Designing a minibinder against calpastatin

The binder covers a surface of the target, calpastatin, made of both helices and loops. It includes hydrophobic residues near the start of the chain, a loop offering backbone hydrogen bonds, and a nonpolar patch bordered by lysine and arginine.

Target sequence, possibly a single domain: MFISDGKGGHGPPPGIQPRQTKMSEAFSLERFVEAQQGVYETALAELRAGAKRTHWMWFIFPQIRGLGHSSMAQYYALADLDEARAYLGHPLLGRRLVECTEAVNAVAGRSTLAIFGRPDDLKFRSSMTLFEAADPTVDAFAKALDHYYNGVRDPRTMESLGRV

Starting design, a helical minibinder of 73 residues: VKLSGEEREKRRRERRKWAEELVRRFAEAVERGDERTMYNIASEVDFLGEAEEYAYFMREARRIVEEHRRRNQ

A model of the two together, with the target as the first chain:
Amino acid sequence: MFISDGKGGHGPPPGIQPRQTKMSEAFSLERFVEAQQGVYETALAELRAGAKRTHWMWFIFPQIRGLGHSSMAQYYALADLDEARAYLGHPLLGRRLVECTEAVNAVAGRSTLAIFGRPDDLKFRSSMTLFEAADPTVDAFAKALDHYYNGVRDPRTMESLGRV
Amino acid sequence: VKLSGEEREKRRRERRKWAEELVRRFAEAVERGDERTMYNIASEVDFLGEAEEYAYFMREARRIVEEHRRRNQ
Repeated sequence: MFISDGKGGHGPPPGIQPRQTKMSEAFSLERFVEAQQGVYETALAELRAGAKRTHWMWFIFPQIRGLGHSSMAQYYALADLDEARAYLGHPLLGRRLVECTEAVNAVAGRSTLAIFGRPDDLKFRSSMTLFEAADPTVDAFAKALDHYYNGVRDPRTMESLGRV
Repeated sequence: VKLSGEEREKRRRERRKWAEELVRRFAEAVERGDERTMYNIASEVDFLGEAEEYAYFMREARRIVEEHRRRNQ
């Protein structure tokens, strides 16, 4: 199947998530820990090599809700800035996000289009825009935006955060 | 506002043309078994298209994959 990552990427359980009254609890950060199990080392190695080869974008570089239409996009979307802050503060996920971002920043002589392909290059910009807003003291996110995108933040993410 | 109506329709036609081209490229990728290209095209429509284009693409993509499977069973 053309998009079958639901099996390998841990898509949402059928028929449950729309009915839950606490979406943040239903989509707890554990979904990222589970998705990264057995995949994280591969994702990091691909980033260090400067070429994404496998499918992990939604749960390695999370994005603000509202950017995609698929069940995968919706399941791994971060609800708001508070969830992004919680992601960065998570003892495993936060360190992994910074590690992956630093790996991208260390790639020499390649654009994010060459590293990620389209549209994942735009997803990376969206993710970096979100996490810079979540914690401006972490240099890696602003460095990615400045280096790869001429400092231009993702307008869709900025609008969602009420900053445009 | 009436000018907005004509502009909205032109933009809708352009988005439809874009989605139709991606459906054609998706079908070609299916024929050659290029799963990476299939995934990237679907991801492009998911991230860059509006809900209308995403729904259209998904209907056509499902039809294309099912027809291919039946021809190659």

All structures and outcomes here are computed predictions, and none has been checked by measurement. Each candidate is compared with the parent sequence, the best design up to that point, and mutations are always in the binder.

The first candidate has aspartate in place of Ser43, a helix 2 residue that rests on target Pro119 and hydrogen-bonds to Lys123. Predicted binding is stronger, and the mutation is kept. Aspartate retains the proline contact and forms a salt bridge with the lysine, which probably outweighs repulsion from nearby target Asp120. Binder Val65 also gains contact with target Phe2.

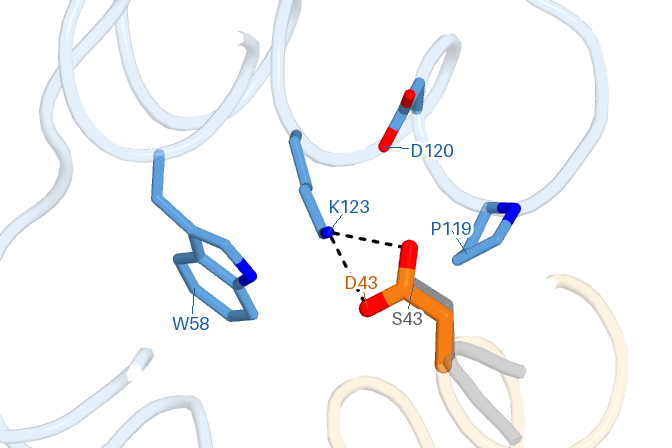
Aspartate (orange) in place of Ser43 (gray), with target Trp58, Pro119, Asp120 and Lys123 in blue. Only one of the repeated predictions is pictured each time, with dashes for its possible hydrogen bonds; the discussion ignores those that don't recur across predictions.

Next comes lysine in place of Glu44, which lies against target Pro119. The mutation is predicted to be beneficial and joins the parent sequence. Lysine touches target Arg118 as well as Pro119, and binder Asn40 gains a hydrogen bond to that arginine's backbone. Since lysine and arginine are both positive, the benefit likely comes from packing and the added bond.

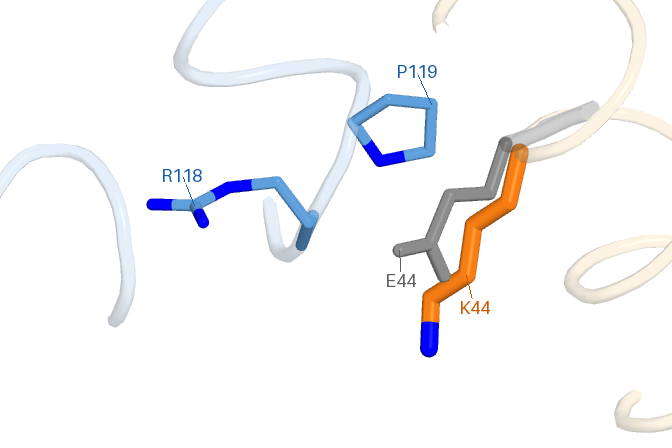
Lysine in place of Glu44, beside target Arg118 and Pro119.

Asparagine in place of Asp46 alters a helix 2 residue that hydrogen-bonds to the backbone of target His69 and Ser70, and to the serine's side chain. Predicted affinity decreases sharply. Asparagine makes equivalent bonds, but the binder shifts, losing the Asn40 hydrogen bond and some packing on target Trp58 and Pro119. A charged carboxylate may hold this loop better than a neutral amide.

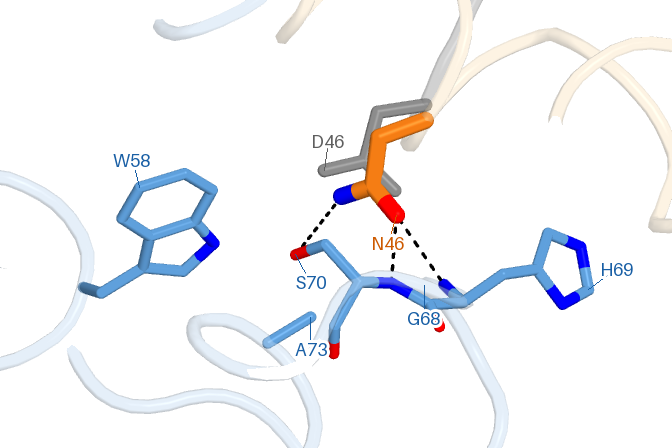
Asparagine in place of Asp46, near target Gly68, His69 and Ser70.

One candidate combines methionine in place of Tyr39, which touches target His55 from helix 2, with serine in place of Asp43, the partner of target Lys123. The pair is predicted to impair binding severely, and no reliable bound arrangement emerges. Losing both an aromatic ring and the salt bridge may be responsible, but their effects cannot be separated.

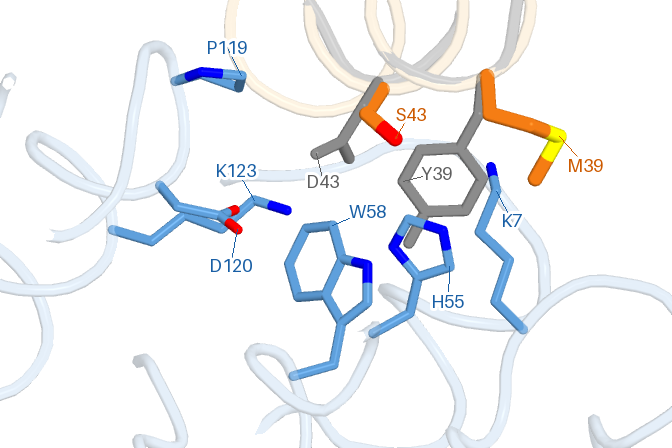
Methionine in place of Tyr39 and serine in place of Asp43, overlaid on the parent's pose near target His55 and Lys123.

Leucine in place of Phe47 changes a helix 2 residue nestled among target Trp58, Leu67, Pro119, Leu122 and Lys123, with its backbone hydrogen-bonded to target Arg156. Predicted binding is far weaker, and the binder cannot be placed with confidence. Leucine is also hydrophobic, but probably too small to cover this patch.

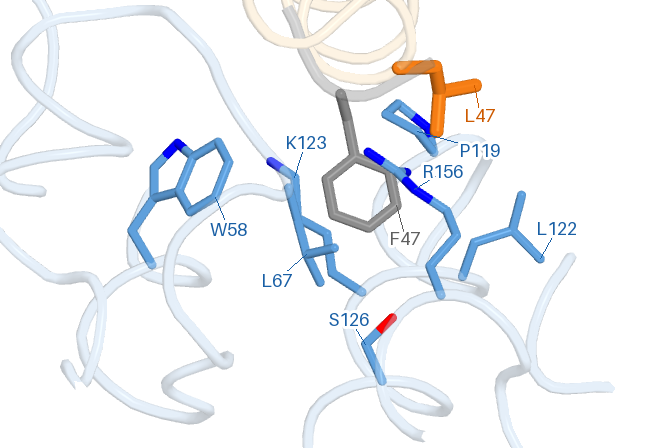
Leucine in place of Phe47, overlaid on the parent's pose among target Trp58, Leu67 and Leu122.

On helix 3, glutamine in place of Tyr54 replaces a ring that leans on target His69 and Ser70. This is predicted to destabilize the complex greatly, leaving its geometry uncertain. A flexible polar chain presumably cannot support the loop as a broad ring does.

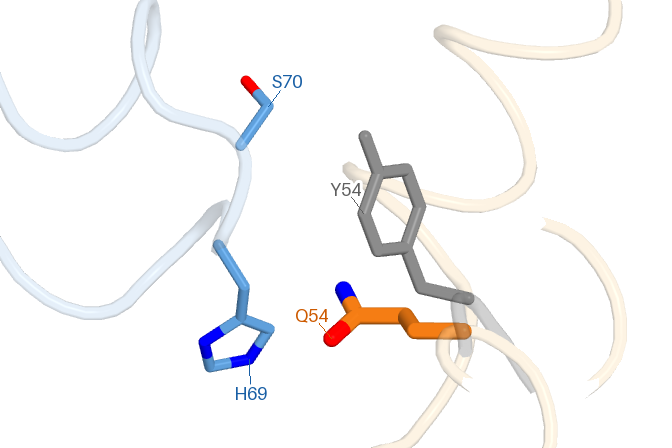
Glutamine in place of Tyr54, with target His69 and Ser70.

At the end of helix 2, a candidate has glutamate in place of Leu48, which contacts target Pro119. Predicted affinity decreases. Glutamate reaches target Pro119 and Leu122, but binder Lys44 loses its packing and Asn40 its hydrogen bond. A charge probably suits this nonpolar spot poorly.

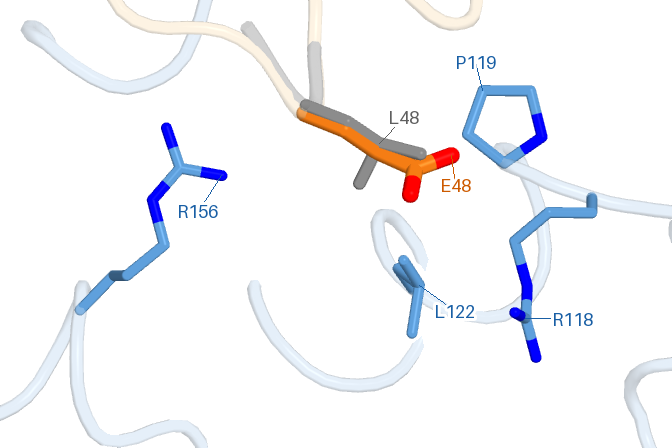
Glutamate in place of Leu48, near target Arg118, Pro119 and Leu122.

Phenylalanine in place of Tyr39 removes the hydroxyl from the ring touching target His55. The mutation is predicted to be neutral and is not kept. The new ring meets target His55 and Trp58, while binder Phe47 loses its contact with that tryptophan. The hydroxyl appears dispensable.

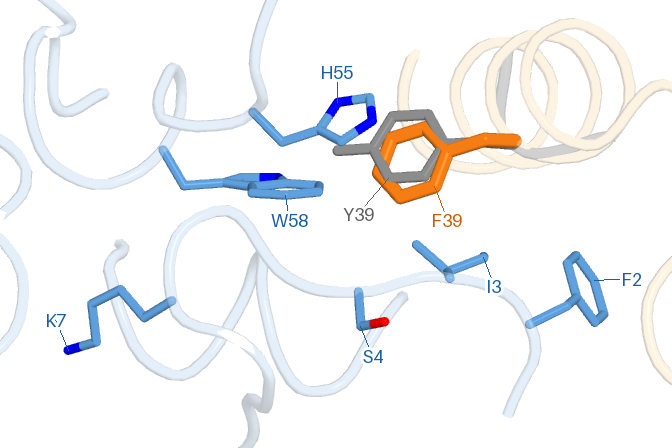
Phenylalanine in place of Tyr39, near target His55 and Trp58.

Another candidate has histidine in place of Tyr39 and methionine in place of Leu48, where the old residues touch target His55 and Pro119, respectively. Together they are predicted to improve binding, and both are carried forward. Histidine contacts target Phe2, methionine spans target Arg118, Pro119 and Leu122, and binder Met58 picks up target Ile3. Methionine's wider packing may help, though neither mutation is tested alone.

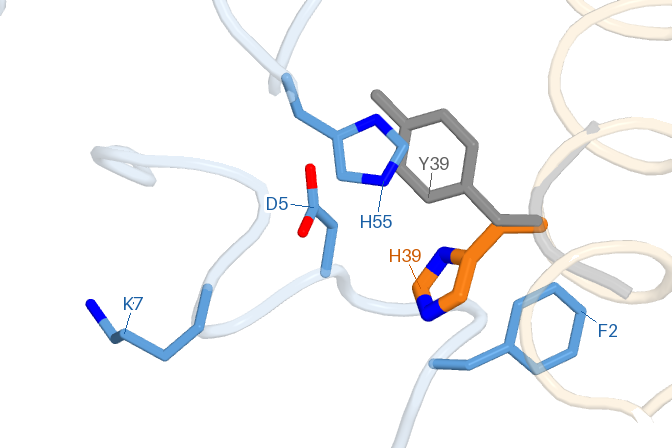
Histidine in place of Tyr39, with target Phe2 and His55.

Leucine in place of Asp46 puts a hydrophobic group where the parent sequence hydrogen-bonds to target His69 and Ser70. It is predicted to be strongly deleterious, with no dependable binding mode. Leucine's side chain cannot accept hydrogen bonds, so it likely leaves the loop's donors unsatisfied.

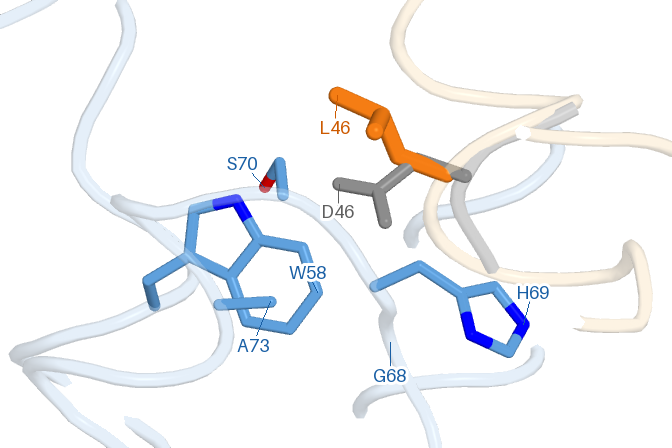
Leucine in place of Asp46, overlaid on the parent's pose beside target His69 and Ser70.

Tyrosine in place of His39 comes with leucine in place of Met58, on helix 3. The old residues touch target Phe2 and Ile3, respectively. Predicted binding is essentially unchanged, so the parent sequence stays. Tyrosine meets target Ile3, Asp5 and His55, while leucine reaches target Phe2, which binder Met38 no longer touches. This region seems to accept alternative packing arrangements.

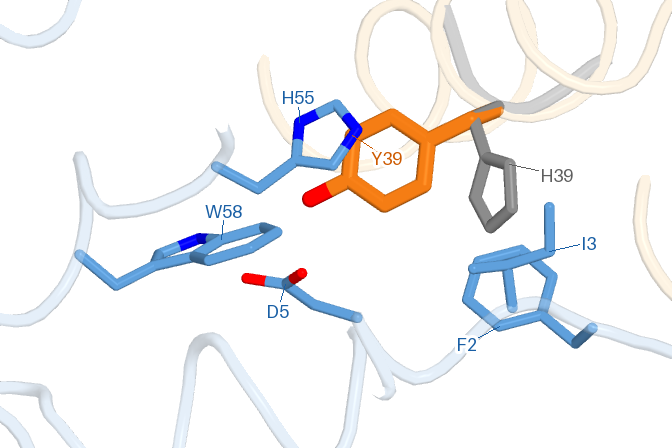
Tyrosine in place of His39, near target Ile3, Asp5 and His55.

Tyrosine in place of Lys44 changes the side chain running along target Arg118 and Pro119. Predicted affinity decreases greatly. Tyrosine touches both residues, but binder Met48 loses contact with them and the Asn40 hydrogen bond disappears. The bulky ring may displace its neighbors from the target.

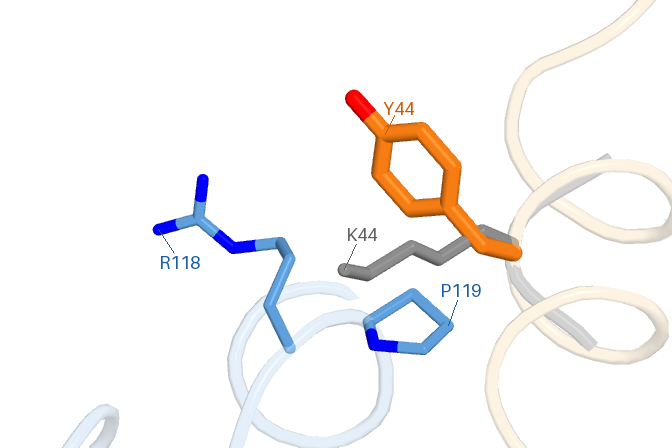
Tyrosine in place of Lys44, beside target Arg118 and Pro119.

With phenylalanine in place of Met48, which covers target Arg118, Pro119 and Leu122, predicted binding is much weaker. The ring keeps those partners, yet binder Phe47 loses target Trp58 and Leu67, and binder Lys44 loses target Pro119. A rigid ring here probably unseats the adjacent phenylalanine.

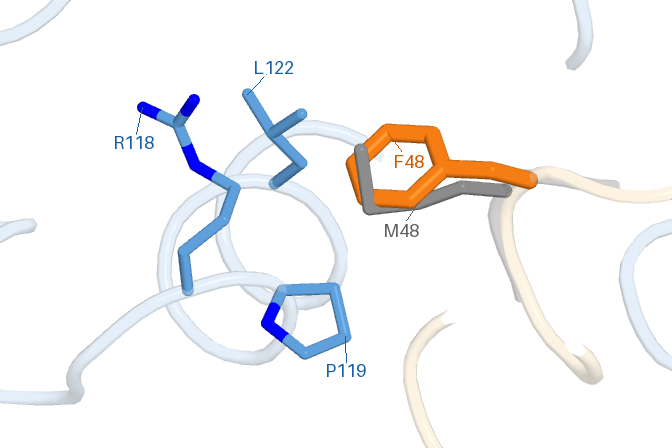
Phenylalanine in place of Met48, with target Arg118, Pro119 and Leu122.

Glycine in place of Tyr54 removes the side chain lying against target His69 and Ser70. The mutation is predicted to be highly deleterious. Glycine makes no lasting target contact, and binder Gly49 loses its backbone hydrogen bond to target His69. New contacts, including a salt bridge from binder Asp43 to target Lys7, apparently cannot make up for the ring. Glycine may also loosen the helix.

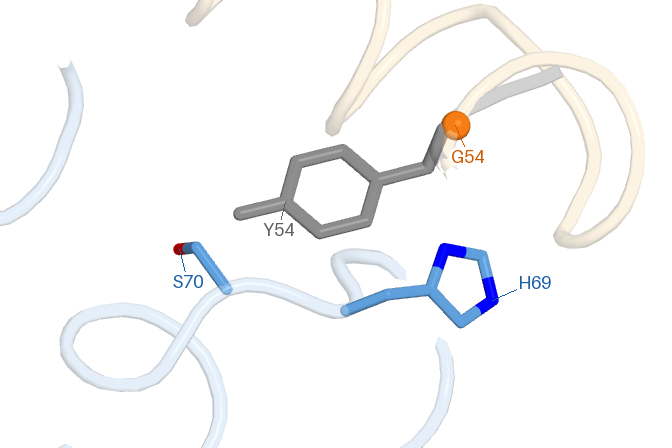
Glycine in place of Tyr54, beside target His69 and Ser70.

Serine in place of His39, which touches target Phe2, is paired with leucine in place of Tyr54, which touches target His69 and Ser70. The combination is predicted to impair binding greatly. Serine finds no consistent partner, leucine reaches only target His69, and binder Gly49 loses its hydrogen bond. This fits a need for a ring at position 54, although serine may share the blame.

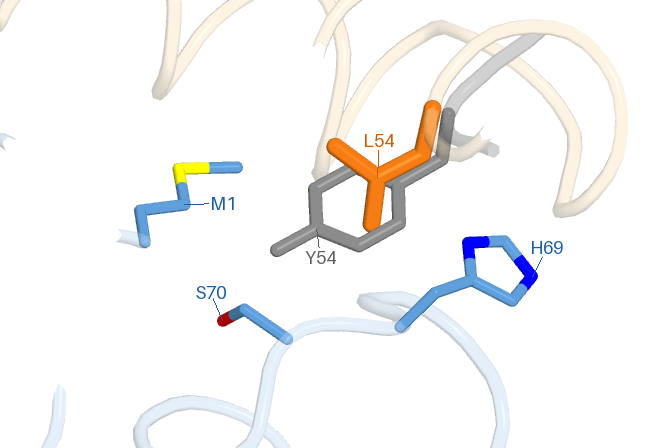
Leucine in place of Tyr54, with target Met1, His69 and Ser70.

In the binder loop after helix 2, leucine in place of Glu50 changes a residue that only grazes target His69. Predicted binding is weaker. Leucine's contact is just as marginal, so the contacts do not explain the result.

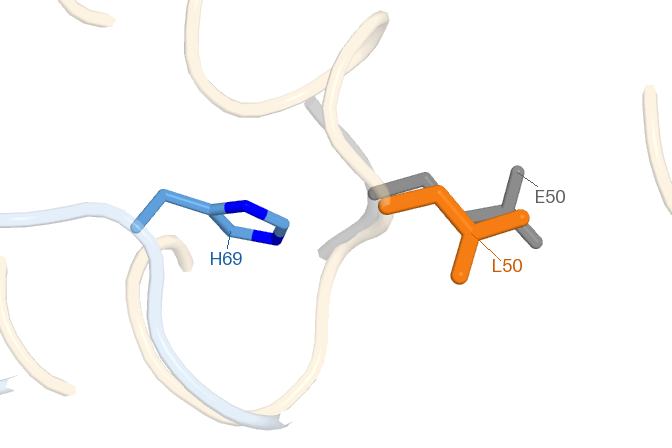
Leucine in place of Glu50, near target His69.

Leucine in place of Lys44, which rests on target Arg118 and Pro119, accompanies valine in place of Glu50, at the fringe of target His69. The pair is predicted to destabilize the complex severely. Valine remains peripheral and leucine keeps only the arginine contact. Binder Asn40 loses its hydrogen bond, and binder Met48 parts from target Arg118 and Pro119. These losses echo those with tyrosine at position 44, but either mutation could contribute.

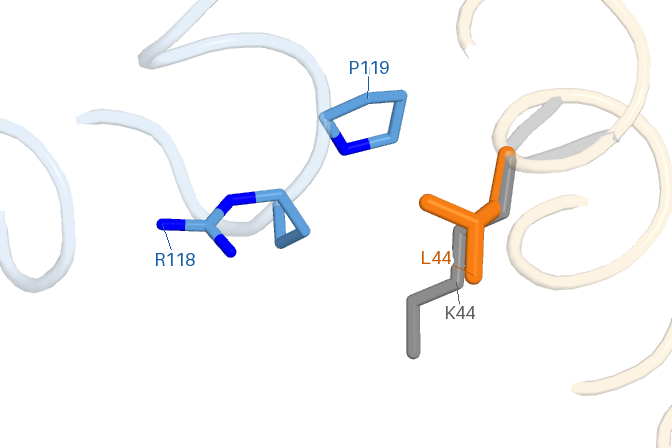
Leucine in place of Lys44, beside target Arg118 and Pro119.

The best design overall is: VKLSGEEREKRRRERRKWAEELVRRFAEAVERGDERTMHNIADKVDFMGEAEEYAYFMREARRIVEEHRRRNQ

It carries His39, Asp43, Lys44 and Met48. Its interface is modelled with confidence, and its predicted binding is far stronger than the starting design's.

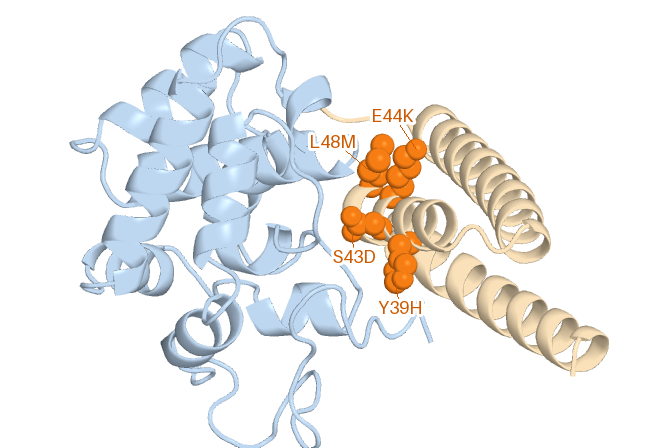
The whole final complex, with the target pale blue, the binder pale orange and the mutated side chains as orange spheres.

The predictions favor a binder built around three residues present from the start: aromatic Phe47 on the target's nonpolar patch, with the Asp46 carboxylate and the Tyr54 ring against the target's His69 and Ser70. Around them, they favor aspartate at binder position 43 to pair with target Lys123, and lysine at 44 alongside target Arg118. Position 48 appears to suit a flexible hydrophobic chain such as methionine, whose benefit is seen only together with His39. Binder Phe26, Met38, His39, Met58 and Ala61 cover target Phe2 and Ile3, and several ring types are tolerated at 39.

The predictions argue against bulky rings at 44 or 48, negative charge at 48, a hydrophobic residue at 50, and smaller side chains at 47 or 54. Even conservative mutations at 46 and 47 carry a large predicted cost. A new side chain should preserve its neighbors' contacts with the target as well as its own.